# An antibody Fv against a helical face of a RidA protein

The surface covered by this binder was a mostly helical patch on a RidA family protein from Pseudomonadota. It mixed glutamates and basic residues with exposed leucines and a short valine-proline loop.

Target sequence: MKREALRVEPISSAEVPIERQSELVMEQMKLCLETAGASLDSVMKCNVYCTSTKHFAAFNAVYARYFPNYPPARIFVCTPEWFGPFDVEIDCIAMM

Starting Fv: VH: EVQLQQSGPELEKPGASVKISCKASGYTFTDDYMNWVKQSNGKSLEWIGNINTGTGFISYNQKFKGRATLTVDKSSSTAYMQLKSLTSEDSAVYYCARERRIGSPPMYWGQGTTLTVSS VL: DIQMTQSPASLSASVGETVTITCRASKNIEKFVAWYQQKQGKSPQLLVYNAKKLYEGVPSRFSGSGSGTQFSLKINSLQPEDFGSYYCQHLYSTSWTFGGGTKLEIK

The structures here were modeled rather than measured, so every effect on binding should be read as a prediction. HC and LC mark the binder's heavy and light chains, each numbered sequentially. Each mutant was built on and compared with the parent, the best design up to that point.

## Heavy-chain loops

HC Y33K replaced an aromatic residue in CDR-H1 with a cation. The starting Fv had no reliable docked position, so the tyrosine had no assignable contacts. Predicted binding was reduced. The mutant did not dock convincingly either, leaving no structural explanation.

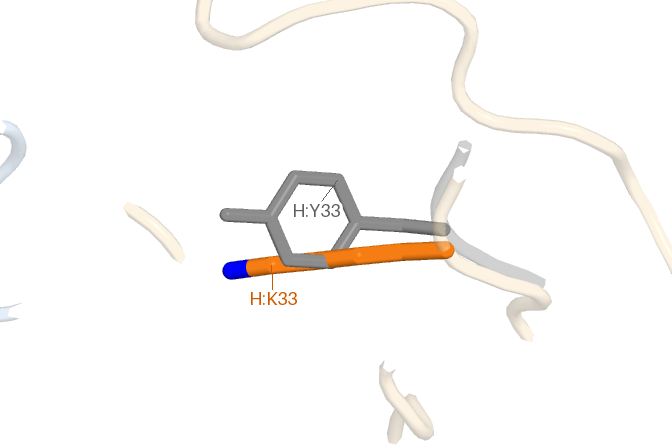
HC Y33K, with the parent overlaid on the mutant's pose, the old side chain gray, the new one orange and no target residue (blue in these close-ups) near enough to draw. Dashes in these pictures mark polar contacts in a single prediction; the discussion ignores those that don't recur across predictions.

HC G103Y added a ring to CDR-H3, at a glycine whose contacts were likewise unknown. The substitution was predicted to be tolerated. The tyrosine found no consistent partner, and the starting Fv remained the parent.

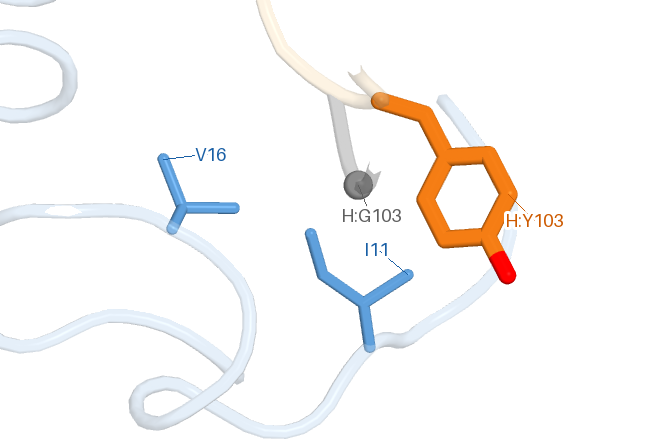
HC G103Y with target I11 and V16.

HC F57T exchanged a CDR-H2 phenylalanine, also without defined contacts, for a small polar residue. Predicted binding improved, and this mutant became the parent. The threonine hydrogen-bonded to target E27 and K30 and lay against E27. A hydroxyl can both donate and accept hydrogen bonds, which probably suited this charged pair better than a phenyl ring.

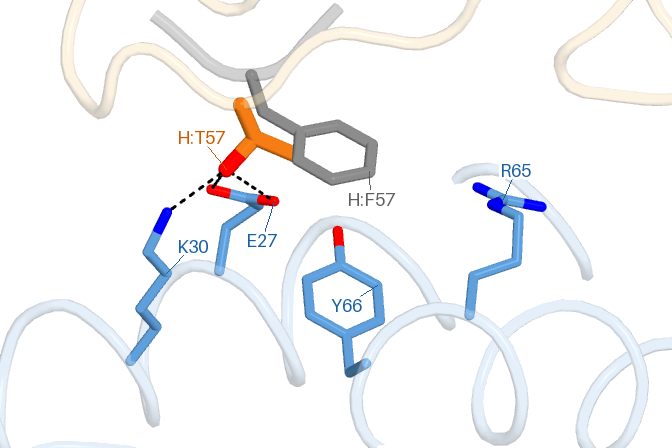
HC F57T with target E27, K30, R65 and Y66.

## The light chain and neighboring heavy-chain loops

HC I102F, LC K31E and LC T94I were combined. HC I102 had rested on target I11, and LC K31 had formed a salt bridge with target E15. LC T94 had packed against target E23 and hydrogen-bonded to E23 and R65, with a backbone hydrogen bond to E19. The combination was predicted to be severely damaging, and no dependable pose remained. Placing an acid opposite E15 and removing the threonine hydroxyl were both plausible causes, but could not be separated.

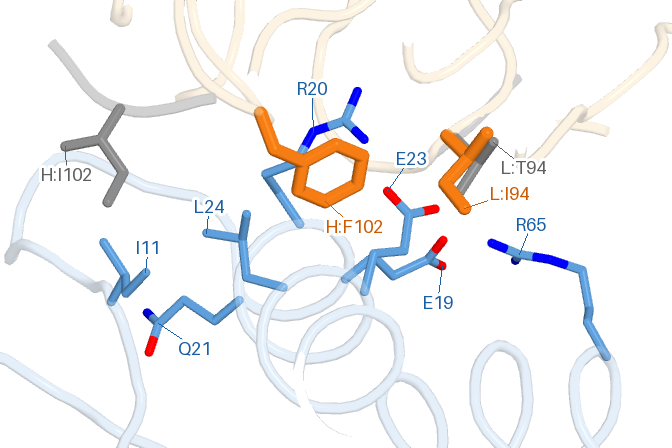
LC T94I and HC I102F, overlaid on the parent's pose, with target I11, E19, R20, Q21, E23, L24 and R65.

LC Y92G removed a CDR-L3 side chain that had only grazed target P17, E19 and A58. Predicted binding was reduced, and the docking became uncertain. Such light contacts hardly explained the loss; glycine may have made the loop too flexible.

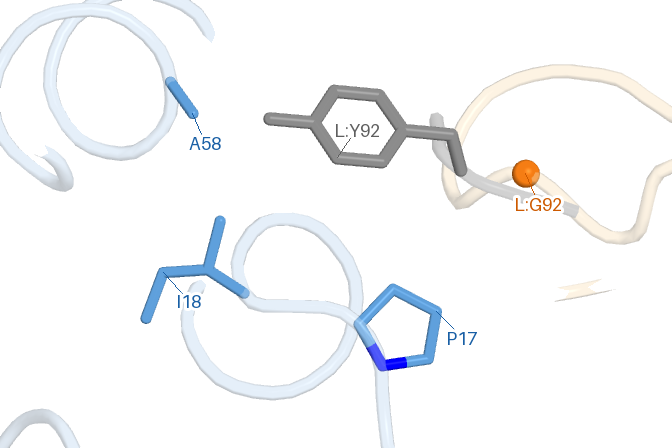
LC Y92G with target P17, I18 and A58.

LC L91I shifted the branch point of a residue that just reached target P17. This left predicted binding essentially unchanged, and the parent was kept. Isoleucine made the same faint contact, as might be expected of an isomer, although HC I102 came off target I11.

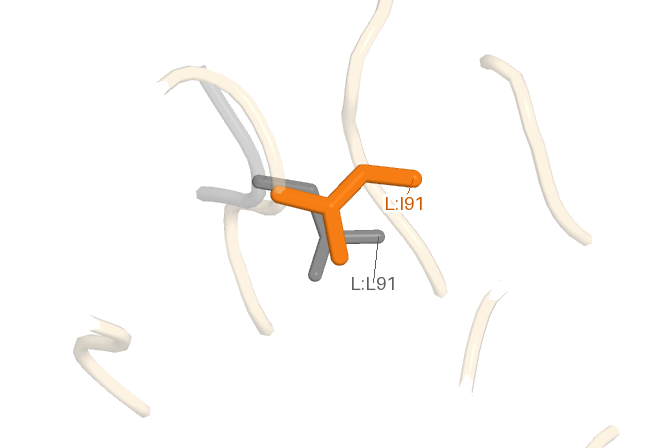
LC L91I, with no target residue near enough to draw.

HC G54K put a long cation at a CDR-H2 position with no consistent contact. It was predicted to be tolerated but was not carried forward. The lysine brushed target L31, while LC T94 stopped packing on target E23. The position appeared to have spare room.

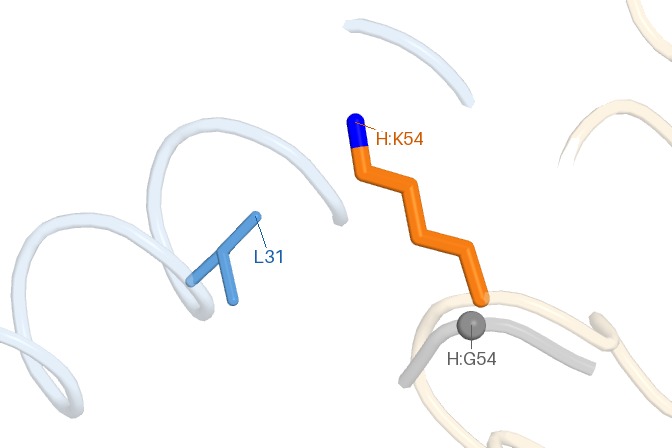
HC G54K with target L31.

LC F32L was paired with LC T94R. The phenylalanine had covered target E15, V16 and P17, and the threonine had bonded to target E19, E23 and R65. Predicted binding fell sharply, and the mutant had no credible pose. Leucine may have covered the loop less well, or arginine may have been crowded and repelled by R65.

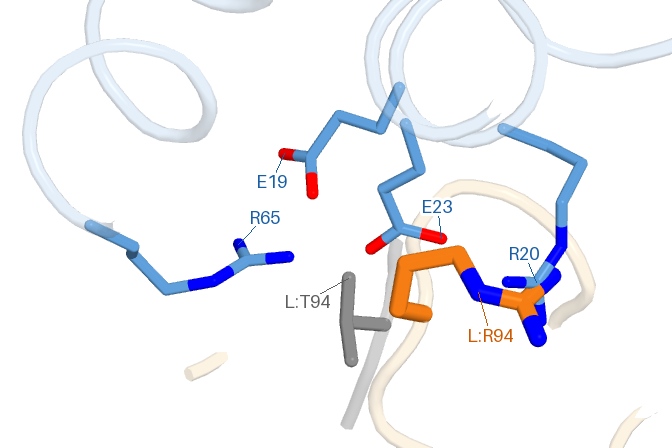
LC T94R, overlaid on the parent's pose, with target E19, R20, E23 and R65.

HC T57H and LC N50K each replaced a hydrogen-bonding residue: the threonine had engaged target E27 and K30, and the asparagine target E15. Together they were predicted to be damaging, and the docking was again unreliable. Although lysine complements E15 in charge, the larger side chains may have been unable to reproduce the bonds of the short ones.

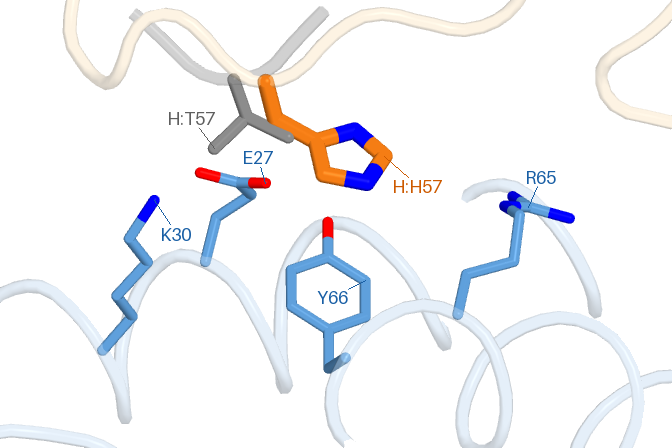
HC T57H with target E27, K30, R65 and Y66.

## The helix beneath the heavy chain

HC D31P came with HC N52A. The aspartate had lacked a steady partner, and the asparagine had skimmed target E27. The pair was predicted to be advantageous and became the parent. The proline packed on target L31 and the alanine on E27, while HC T55 settled against target K30, L31 and E34. Packing was lost between HC R101 and target L24 and between HC I102 and target I11, as was the bond from LC T94 to target R65. Compact nonpolar residues may have let the loops sit closer to the helix, though neither substitution was tested alone.

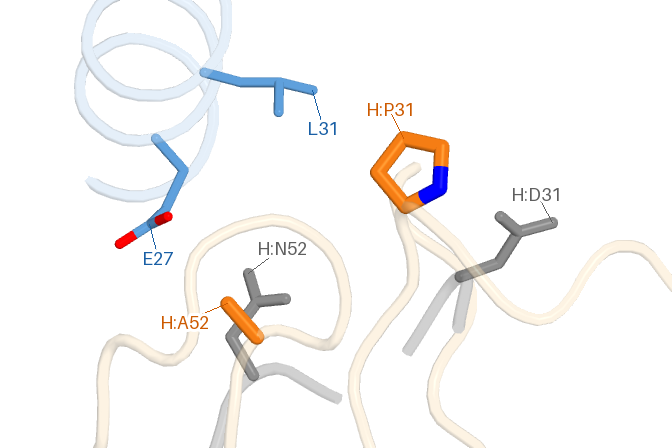
HC N52A and HC D31P with target E27 and L31.

The next mutant carried HC D32S, HC Y33F and HC R101E. The aspartate had made no lasting contact, the tyrosine had packed on target R20, L24 and E27, and the arginine had lain on target I11 and hydrogen-bonded to Q28. Predicted binding was improved, and all three were carried forward. The phenylalanine kept only the E27 contact, and neither the serine nor the glutamate engaged the target steadily. HC I102 now packed on target L24 and E27. LC T94 regained its bond to target R65 but lost one to E19, and HC A52 left E27. The benefit may have been indirect, through a reseating of CDR-H3.

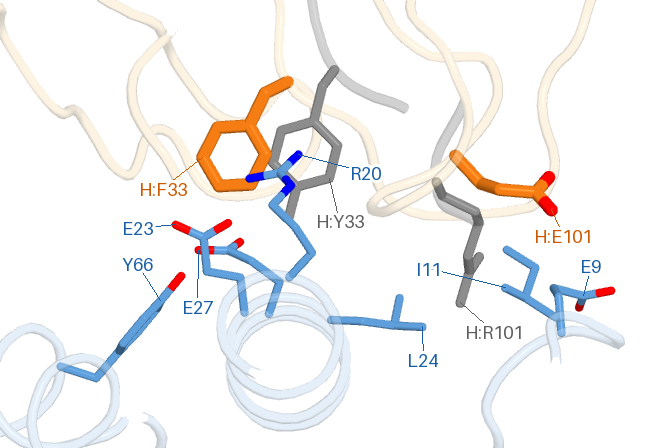
HC Y33F and HC R101E with target E9, I11, R20, E23, L24, E27 and Y66.

## Contacts across both chains

HC F33R, LC N50H and LC T94W were made together. The phenylalanine had leaned on target E27, the asparagine had bonded to the side chain and backbone of target E15, and the threonine to target E23 and R65. A large reduction in predicted binding followed. The arginine formed a salt bridge with E23 and HC S59 bonded to R65, but the histidine scarcely reached E15 and the tryptophan merely packed on R65. The new contacts apparently did not make up for the lost light-chain hydrogen bonds.

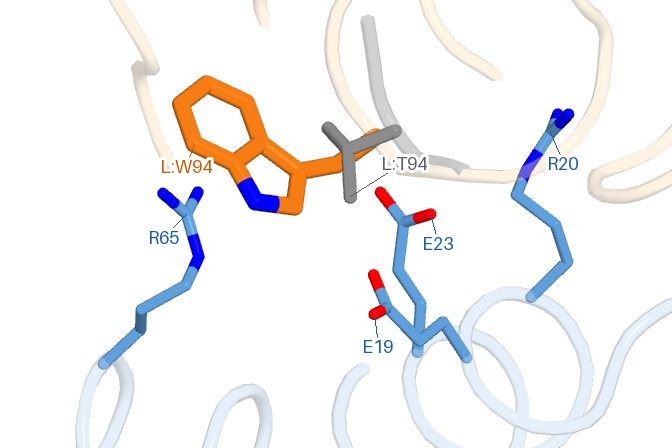
LC T94W with target E19, R20, E23 and R65.

HC G54Q and LC Y92D altered residues in glancing contact, the glycine with target L31 and E34 and the tyrosine with target P17 and E19. Both together were predicted to be tolerated, and the parent stood. The glutamine packed on L31 and the aspartate on P17, while HC P31 reached target L24 and LC T94 bonded to E19. Extra contacts thus brought no clear gain, and LC position 92 did not seem to need a ring.

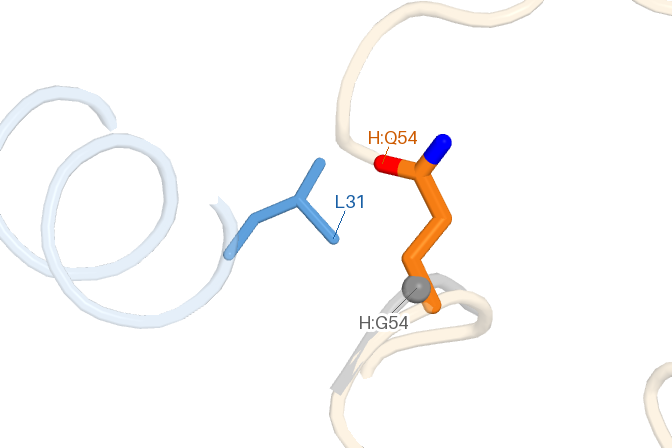
HC G54Q with target L31.

HC G103W enlarged a glycine that had lightly touched target V16 and R20. The substitution was predicted to be damaging. The indole grazed target I11, S12, S13, V16 and L24 without packing firmly. HC I102 lost target E27, although HC A52 regained it and LC T94 bonded to target E19. Bulk here may have displaced CDR-H3; the earlier tyrosine had been tolerated in a parent with no settled pose to disturb.

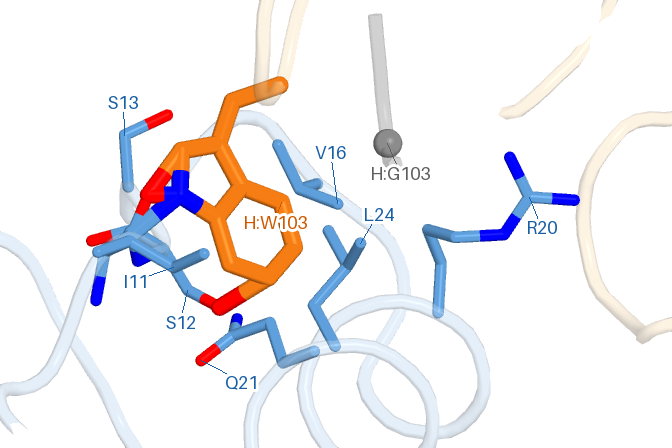
HC G103W with target I11, S12, S13, V16, R20, Q21 and L24.

HC F33L and HC T55S shrank two side chains. The phenylalanine had packed on target E27, and the threonine had bonded to E27 while lying along E27, K30, L31 and E34. Predicted binding was greatly reduced. The leucine only brushed target R20 and E23. The serine kept the E27 bond and added a backbone bond to K30, but packed on K30 alone. Losing the ring, the methyl group or both probably cost more than was gained by HC P31 on target L24 and HC A52 on E27.

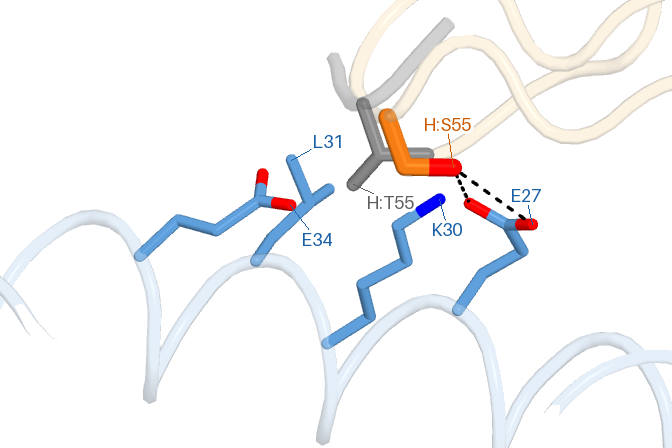
HC T55S with target E27, K30, L31 and E34.

## The tip of CDR-H3

HC I102W and HC G103F introduced adjacent rings. The isoleucine had packed on target E23, L24 and E27, and the glycine had been near target V16 and R20. This mutant was predicted to be damaging. The tryptophan lay on target I11 instead, and the phenylalanine found no steady partner. HC F33, HC A52 and LC T94 picked up contacts, but the loop tip seemed too bulky for its former place on the helix.

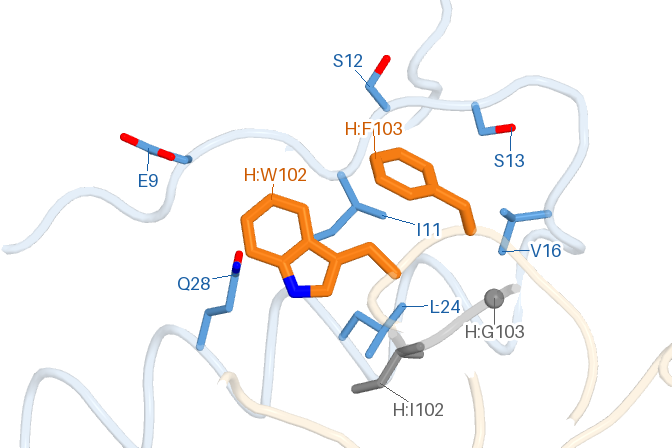
HC I102W and HC G103F, with the parent overlaid on the mutant's pose, beside target E9, I11, S12, S13, V16, L24 and Q28.

HC I102H changed only the isoleucine that had lain on target E23, L24 and E27. Predicted binding was about unchanged, so the parent was retained. The histidine packed on target I11 and S12 and hydrogen-bonded to the I11 backbone, which may have offset leaving the helix. HC F33, HC A52 and LC T94 again gained contacts, while LC F32 lost target E15.

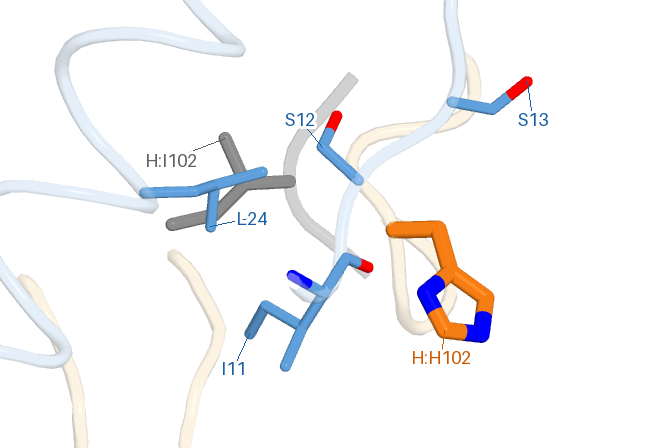
HC I102H, with the parent overlaid on the mutant's pose, beside target I11, S12, S13 and L24.

## The whole interface

The best design carried HC D31P, D32S, Y33F, N52A, F57T and R101E, with the original light chain. Its predicted binding was greatly improved over the start, and its modeled interface was moderately confident.

Final Fv: VH: EVQLQQSGPELEKPGASVKISCKASGYTFTPSFMNWVKQSNGKSLEWIGNIATGTGTISYNQKFKGRATLTVDKSSSTAYMQLKSLTSEDSAVYYCAREREIGSPPMYWGQGTTLTVSS VL: DIQMTQSPASLSASVGETVTITCRASKNIEKFVAWYQQKQGKSPQLLVYNAKKLYEGVPSRFSGSGSGTQFSLKINSLQPEDFGSYYCQHLYSTSWTFGGGTKLEIK

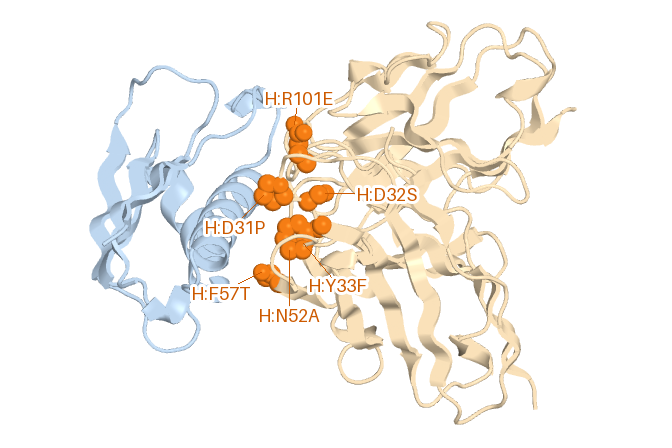
The final complex, with the target pale blue, the binder pale orange and the substituted side chains as orange spheres.

The predictions favored short hydroxyl-bearing side chains against the target's charged helical surface: HC T55 and T57 at target E27 and K30, and LC T94 at target E23 and R65. Nonpolar packing accompanied them, with HC F33 on target E27, HC I102 along target E23, L24 and E27, and LC F32 over target E15 to P17. Target R20 paired with the acid HC E99, and target E15 with the base LC K31 and the amide LC N50. Several of these preferences rested on combined substitutions, and HC E99 was never varied.

HC 54, LC 91 and HC 102 accepted some change without gain. The models argued against glycine at LC 92, large rings at the docked CDR-H3 tip, a cation at HC 33, and combinations that shrank HC F33 and T55 or removed the light chain's hydrogen-bonding groups.